Designing a nanobody against a Dabb family protein

The target was a Dabb family protein from Gemmatimonadota: MIHHVVCFRFKPGTTPEAIAQAAQAVLGMPREIPYIRGIAFGPNLAPNAAEWSHVLLVRLDDMDAVNRYAADPAHVRVVTEVLGPIREARLAVDLEVHA

The starting nanobody, numbered sequentially, was: QVQLVETGGGLVQAGGSLRLSCATSGFTFRNAIMGWYRQAPGKERELVASIYLDIPPNYADSVKGRFTISRDNAKNTISLEMNSLKPDDTAVYYCNIDLLDDNYDDNWGQGTQVTVSS

In silico complex, binder last:
């Protein structure tokens, strides 16, 4: 099991409405990407978050699934149409989860 | 370091055409989304068109049928052919490269101004 974690920095002036639209788009991906095992999106509440204000967590079976997910047309559309216009930077972490 | 240089902007009459080019350097093409965005005064930056590998290009509804994105791997350029231009197309146009498999700040050029007179 891989937890694909993405931290976002949004451009100055990004509205709460734009972030809510981004949340709806990312949380909607499992309808078109059925091999997603779980998904979460929300604010980064860590005291040392700095400008990394929001986090996406996507649970996928393995790194092959992560690579398929990255190239999936539904994911590419969300990146280009919703995240790209408001995103300043991202940091991704892929961790292997041990039971 | 990724470098993006937009050219081809200018003043054009409504109904006219322009071709924008984006010269790219400082990275190896692999899993990259390449796109054109525009920002009109007082508006948020919006996607105009994007291209990724062999997936059909994606277009904003407002430009479908009028704009065409293309990529020339030999010249390391992406282009936007803009036909049937309208005053509402007036904006600064930016190209952007998103390397899906790398972590980095998003990189934008300085943009090229397109002004469509009525």
């Amino acid at each position: 099991m891989i937890h694909h974690v993405v931290c976002f920095r949004f451009k100055p002036g990004t509205t709460p409405e734009a972030i809510a639209q981004a949340a709806q788009a990312v949380l909607g991906m499992p309808r078109e990407i059925p091999y997603i095992r779980g998904i979460a999106f929300g604010p980064n509440l860590a005291p040392n978050a700095a400008e990394w204000s929001h986090v996406l967590l996507v649970r996928l079976d393995d790194m092959d699934a992560v690579n398929r997910y990255a190239a999936d047309p539904a994911h590419v559309r969300v990146v280009t149409e919703v995240l790209g216009p408001i995103r300043e930077a991202r940091l991704a972490v892929d961790l292997e989860v041990h039971a | 370091q990724v470098q993006l240089v937009e050219t081809g902007g200018g003043l054009v009459q409504a109904g006219g055409s322009l071709r924008l080019s984006c010269a790219t350097s400082g990275f190896t093409f692999r899993n990259a989304i390449m796109g054109w965005y525009r920002q009109a005064p007082g508006k948020e930056r919006e996607l105009v068109a994007s291209i990724y590998l062999d997936i059909p290009p994606n277009y904003a509804d407002s430009v479908k049928g009028r704009f065409t994105i293309s990529r020339d791997n030999a010249k390391n350029t992406i282009s936007l052919e803009m036909n049937s231009l309208k005053p509402d197309d007036t904006a600064v146009y930016y190209c952007n490269i998103d390397l899906l498999d790398d972590n980095y700040d998003d990189n934008w050029g300085q943009g090229t101004q397109v002004t469509v007179s009525s």

All structures and binding outcomes here were computed rather than measured.

1. The first mutant put lysine in place of the nanobody's Leu53, and arginine in place of both Asn58 and Tyr104. In CDR2, Leu53 had no steady contact and Asn58 hydrogen-bonded to target Glu81; in CDR3, Tyr104 grazed target Ala89 and Arg90. The combination was predicted to be helpful and became the baseline. Arg58 formed a salt bridge with target Glu81 and lay against Arg77, while Arg104 met target Trp52 and Leu91 near Arg9. Lys53 stayed free. The new contacts may have outweighed repulsion between neighbouring arginines.

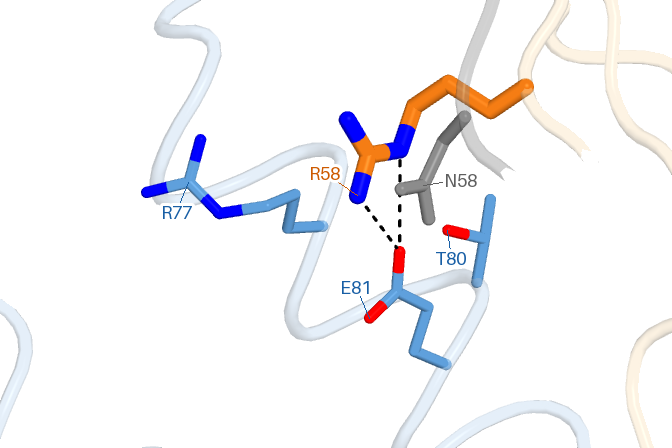
Arginine (orange) in place of Asn58 (gray), with target Arg77, Thr80 and Glu81 (blue). Only one of the repeated predictions is pictured each time, with dashes for its possible hydrogen bonds; the discussion ignores those that don't recur across predictions.

2. Next came phenylalanine in place of Tyr52, tyrosine in place of Arg104 and glutamate in place of Asp105. Tyr52 had touched target Ala71 and Val76, Arg104 target Trp52 and Leu91, and Asp105 had held target Arg90 by charge and backbone. The prediction was harmless, with no gain, so the baseline stood. Phe52 kept the same partners, Tyr104 met target Arg90, and Glu105 paired with target Arg9. Gains and losses possibly cancelled.

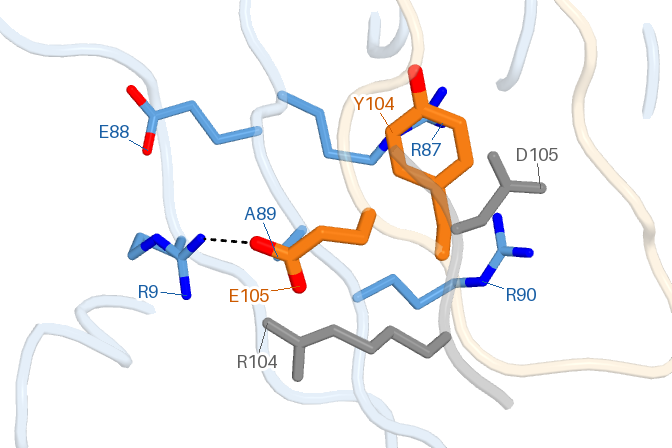
Replacements Glu105 and Tyr104, baseline overlaid, with target Arg9 and Arg90.

3. This mutant had glycine in place of Ser50, phenylalanine in place of Asn96 and lysine in place of Asp98. Ser50 had rested on target Thr80, Asn96 had brushed target Arg87, and Asp98 had salt-bridged target Arg87 and Arg90. The set was predicted to be very harmful. No reliable complex emerged, perhaps because lysine faced those arginines with a like charge.

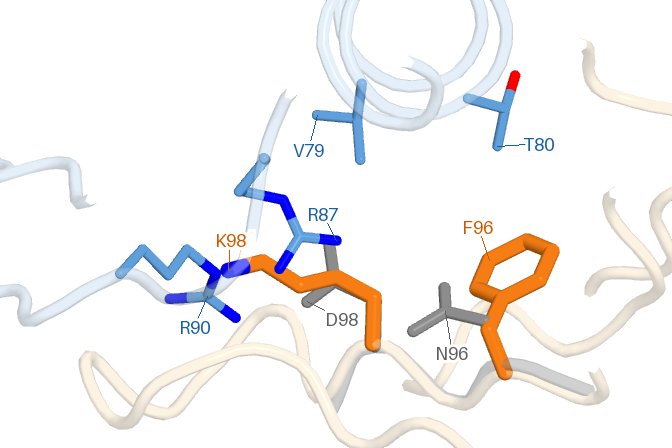
Replacements Lys98 and Phe96, laid onto the baseline pose, with target Arg87 and Arg90.

4. Leucine went in place of Ile33, lysine in place of Arg58 and glutamate in place of Asp106. Ile33, in CDR1, had contacted target Val76 and Val79, Arg58 target Arg77 and Glu81, and Asp106 target Glu88 and Ala89. Although conservative, the replacements were predicted to be very harmful. The nanobody could not be placed confidently, leaving no contacts to explain why.

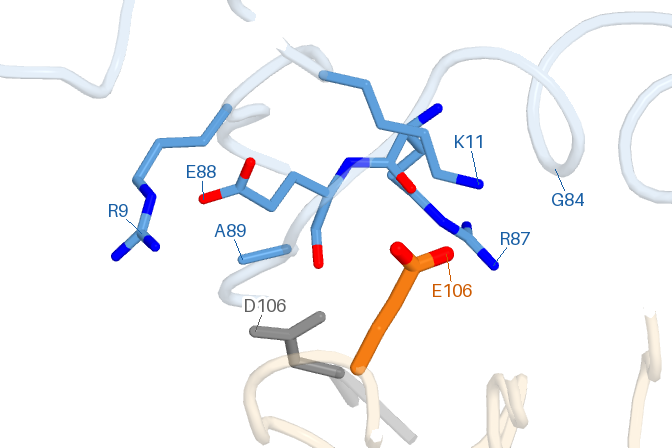
Glutamate in place of Asp106, with target Arg87, Glu88 and Ala89.

5. Valine stood in place of Tyr52, tyrosine in place of Asp98 and serine in place of Leu100. Their target partners had been, respectively, Ala71 and Val76, Arg87 and Arg90, and Ala70. Predicted to be harmless but no better, the mutant was not kept. Val52 retained target Val76, Ser100 made only glancing contact, and Tyr98 lay against target Val79, Arg87 and Arg90. Ring packing may have compensated for the lost salt bridges.

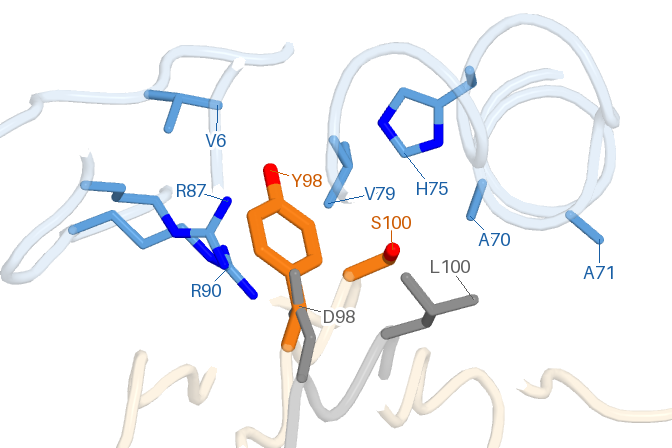
Replacements Tyr98 and Ser100, with target Ala70, Val79, Arg87 and Arg90.

6. The replacements were serine in place of Asp98, tryptophan in place of Asp102 and glutamate in place of Asp106. Asp98 had paired with target Arg87 and Arg90, Asp102's backbone had bonded to the latter, and Asp106 had touched target Glu88 and Ala89. The predicted effect was very harmful, with no dependable docking. Removing negative charge beside a basic surface was a plausible cause.

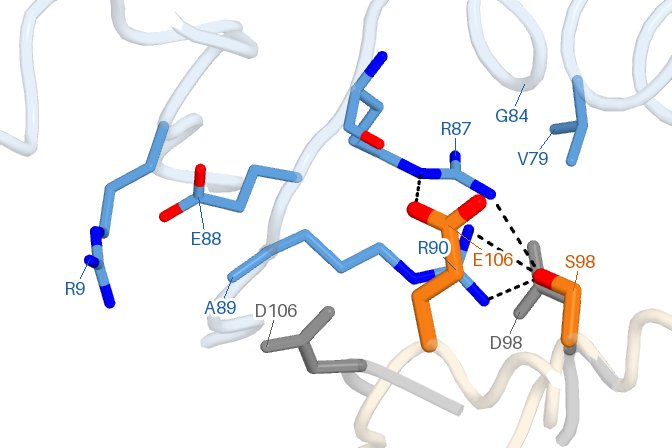
Replacements Glu106 and Ser98, with target Arg87, Glu88 and Arg90.

7. Phenylalanine in place of Tyr52 was tested alone, where the ring had rested on target Ala71 and Val76. It was predicted to be helpful and entered the baseline. The ring kept those partners, and nanobody Asp105 gained a salt bridge to target Arg87. This nonpolar helical patch probably suited a ring without a hydroxyl.

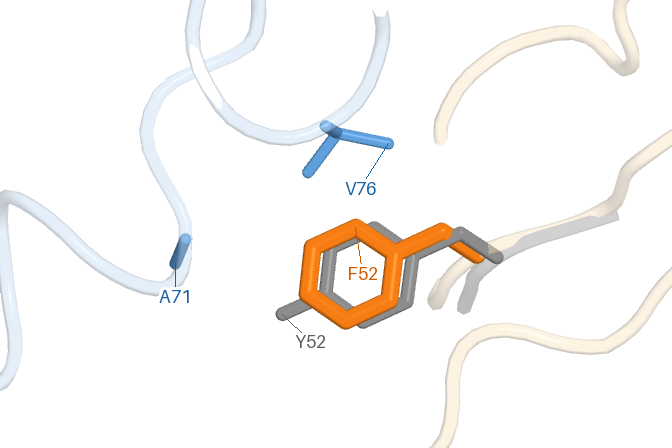
Phenylalanine in place of Tyr52, with target Ala71 and Val76.

8. This mutant carried isoleucine in place of Pro57, tyrosine in place of Arg104 and glutamate in place of Asp105. Pro57 had lacked steady contact, Arg104 had skimmed target Trp52, Arg90 and Leu91, and Asp105 had bridged target Arg87 and Arg90. Together they were predicted to be very harmful. Ile57 grazed target Val76 and Tyr104 met target Arg90, but Glu105 merely brushed target Arg9. Losing Asp105's salt bridges and backbone bond likely contributed.

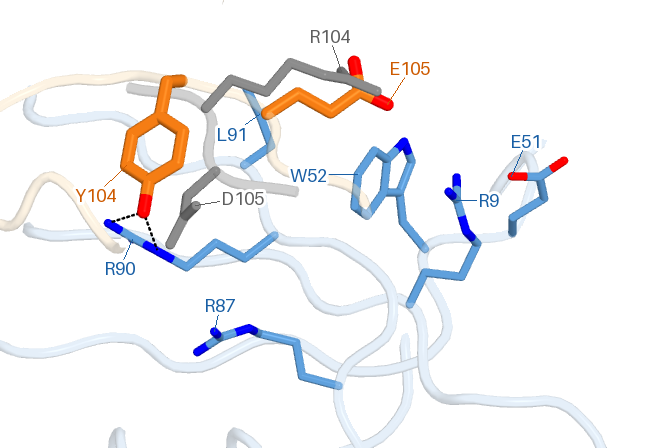
Replacements Glu105 and Tyr104, with target Arg9, Arg87 and Arg90.

9. Leucine was put in place of Ile33, arginine in place of Asp98 and tyrosine in place of Arg104. Ile33 had touched target Val76, Asp98 had paired with target Arg87 and Arg90, and Arg104 had made only light contact. The prediction was very harmful, and no credible arrangement appeared. As in mutant 3, positive charge at nanobody position 98 was a suspect, though never tested alone.

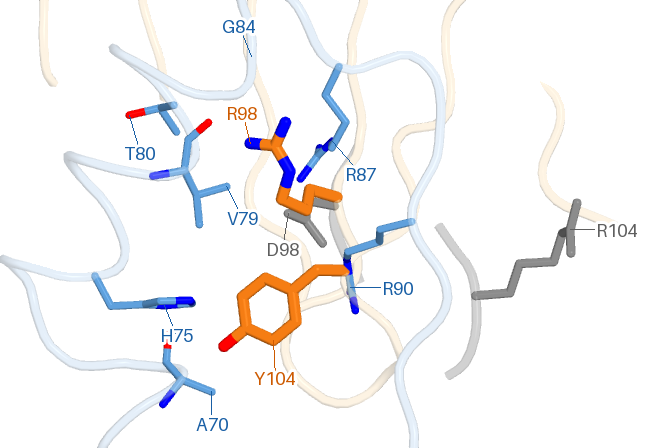
Replacements Tyr104 and Arg98, laid onto the baseline pose, with target Arg87 and Arg90.

10. CDR3 received aspartate in place of Leu100, asparagine in place of Asp105 and threonine in place of Asp106. Their target partners had been, respectively, Ala70, Arg87 and Arg90, and Ala89. This was predicted to be very harmful, leaving the binding geometry uncertain. Neutralizing Asp105 or putting charge against a nonpolar alanine could have been responsible.

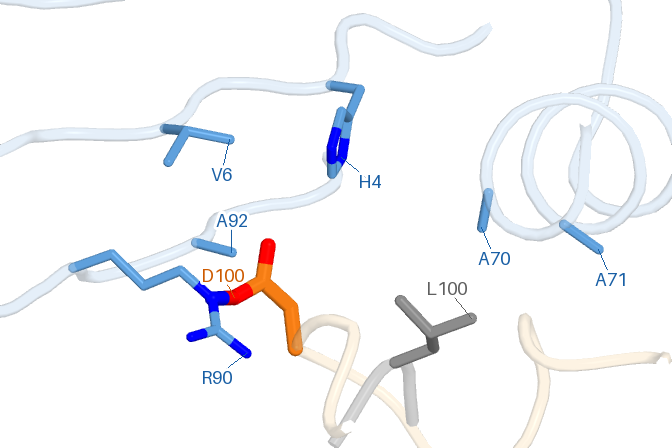
Aspartate in place of Leu100, with target Ala70, Ala71 and Arg90.

11. Arginine came in place of Phe52, valine in place of Leu100 and asparagine in place of Asp105. Phe52 had covered target Ala71 and Val76, Leu100 target Ala70, and Asp105 had bridged target Arg87 and Arg90. The mutant was predicted to be very harmful. It gave no trustworthy complex, possibly because both nonpolar packing and charge pairing suffered.

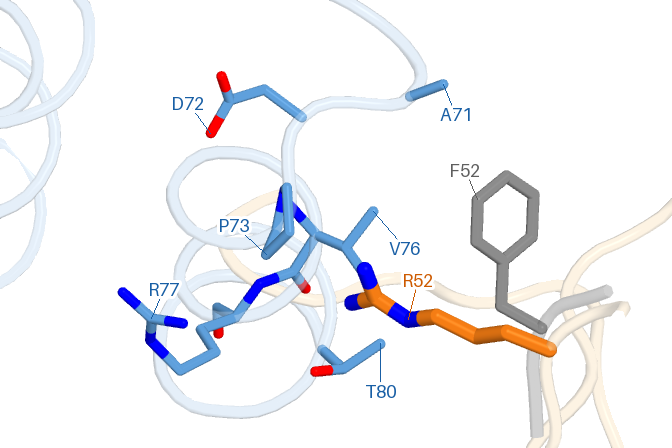
Arginine in place of Phe52, laid onto the baseline pose, with target Ala71 and Val76.

12. Leucine went in place of Ile55, aspartate in place of Leu99 and tyrosine in place of Arg104. Ile55 had no lasting contact, Leu99's backbone had bonded to target Arg90, and Arg104 had skimmed target Trp52, Arg90 and Leu91. Predicted to be very helpful, this mutant became the baseline. Leu55 reached target Pro73, Asp99 kept the backbone bond, Tyr104 settled against target Trp52 and Leu91, and framework Trp108 gained a hydrogen bond to the backbone of target Glu88. Better packing and a more negative CDR3 probably suited this arginine-rich site. Tyr104 could not take sole credit, having also appeared in harmless and harmful mutants.

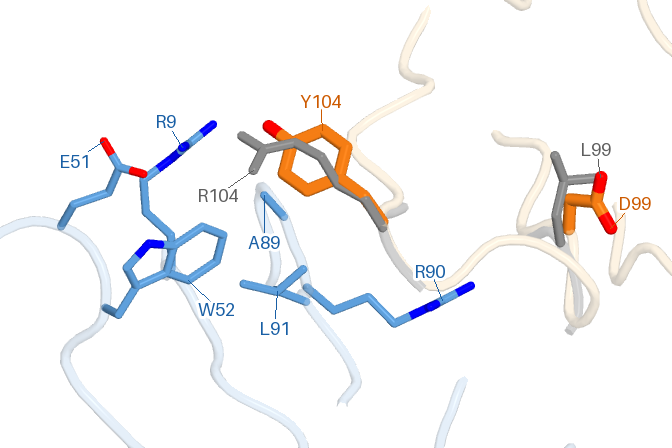
Replacements Tyr104 and Asp99, with target Trp52, Arg90 and Leu91.

13. Tyrosine was tried in place of Asn103, which had touched target Ala92 and paired with it backbone to backbone. The replacement was predicted to be harmless, without benefit, and was not kept. Tyr103 preserved these contacts, presumably because they depended little on the side chain.

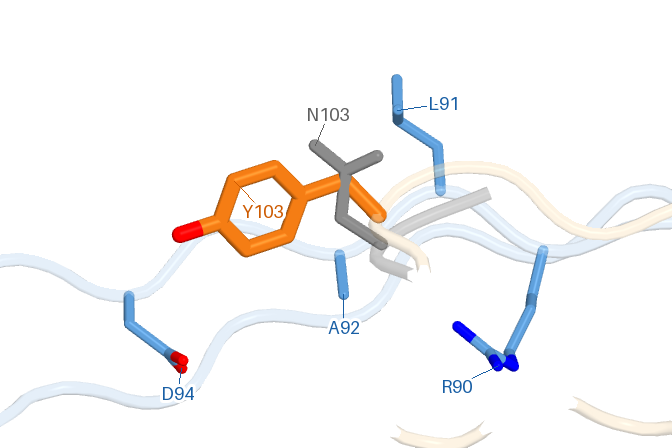
Tyrosine in place of Asn103, with target Leu91 and Ala92.

14. Lysine was tried in place of Asn96, which had only brushed target Arg87. It was predicted to be harmful. Lys96 brought positive charge near that arginine, and although CDR3 gained contacts, framework Gln39 and Arg45 lost hydrogen bonds to the target. Repulsion may have shifted the interface.

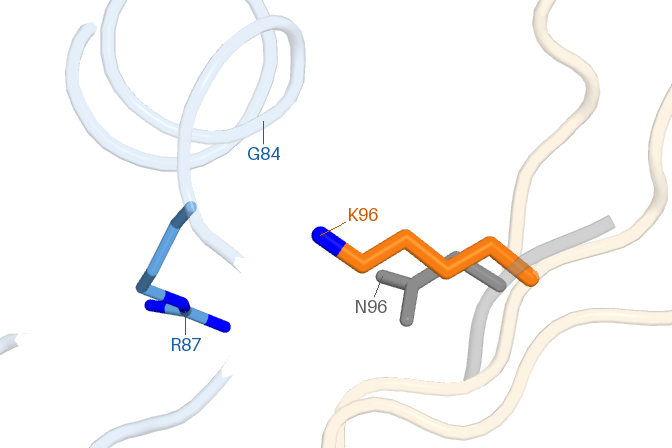
Lysine in place of Asn96, with target Gly84 and Arg87.

15. This mutant had tyrosine in place of Leu100, which had leaned on target Ala70. The predicted effect was very harmful. Tyr100 touched target His75 and Arg90 as well as Ala70, so the contacts did not explain the loss; the ring was perhaps too bulky.

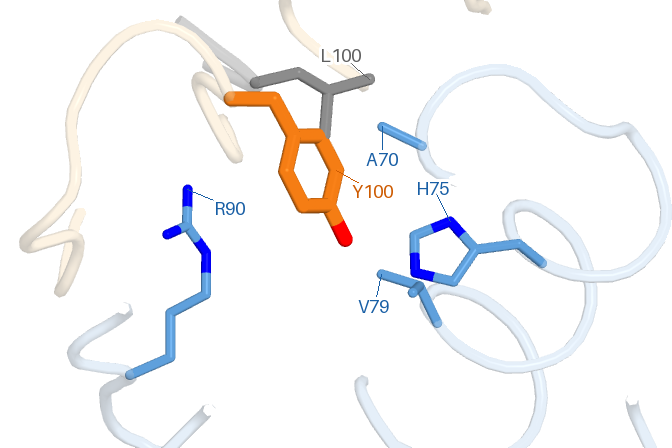
Tyrosine in place of Leu100, with target Ala70, His75 and Arg90.

16. Tyrosine went in place of Phe52, serine in place of Tyr104 and glutamate in place of Asp105. Phe52 had contacted target Ala71 and Val76, Tyr104 target Trp52 and Leu91, and Asp105 target Arg87 and Arg90. The combination was predicted to be harmful. Tyr52 kept the same partners, but Ser104 only grazed target Ala89 and Arg90, and Glu105 turned to target Arg9. Lost aromatic packing, altered charge pairing and the restored hydroxyl could each have contributed.

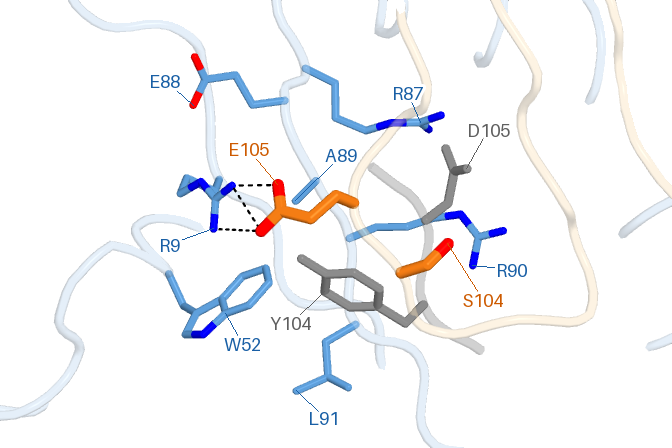
Replacements Glu105 and Ser104, with target Arg9, Trp52, Arg90 and Leu91.

The best design was mutant 12, predicted to be far better than the start. It carried the replacements Phe52, Lys53, Leu55, Arg58 and Asp99, with the original Tyr104 restored: QVQLVETGGGLVQAGGSLRLSCATSGFTFRNAIMGWYRQAPGKERELVASIFKDLPPRYADSVKGRFTISRDNAKNTISLEMNSLKPDDTAVYYCNIDDLDDNYDDNWGQGTQVTVSS

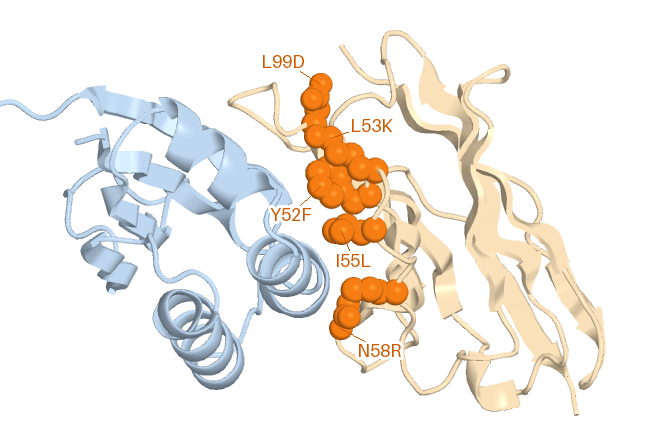
The final complex, with the target pale blue, the nanobody pale orange and side chains differing from the start as orange spheres.

The predictions favored an acidic CDR3 facing target Arg87 and Arg90, with salt bridges from Asp98 and Asp105 and backbone hydrogen bonds along the target strand from Arg90 to Ala92. They also favored nonpolar packing: Phe52 on target Ala71 and Val76, Leu55 on target Pro73, Leu100 on target Ala70, and Tyr104 on target Trp52 and Leu91. Positive charge found a partner at nanobody position 58, opposite target Glu81. Among the retained replacements, only Phe52 was tested alone.

The predictions tolerated tyrosine at nanobody position 103 and, in one combination, at 98. They disfavored lysine at 96 and tyrosine at 100 outright. Less certainly, since other replacements came along, they argued against positive charge at 52 or 98 and against replacing Ile33, Asp105 or Asp106.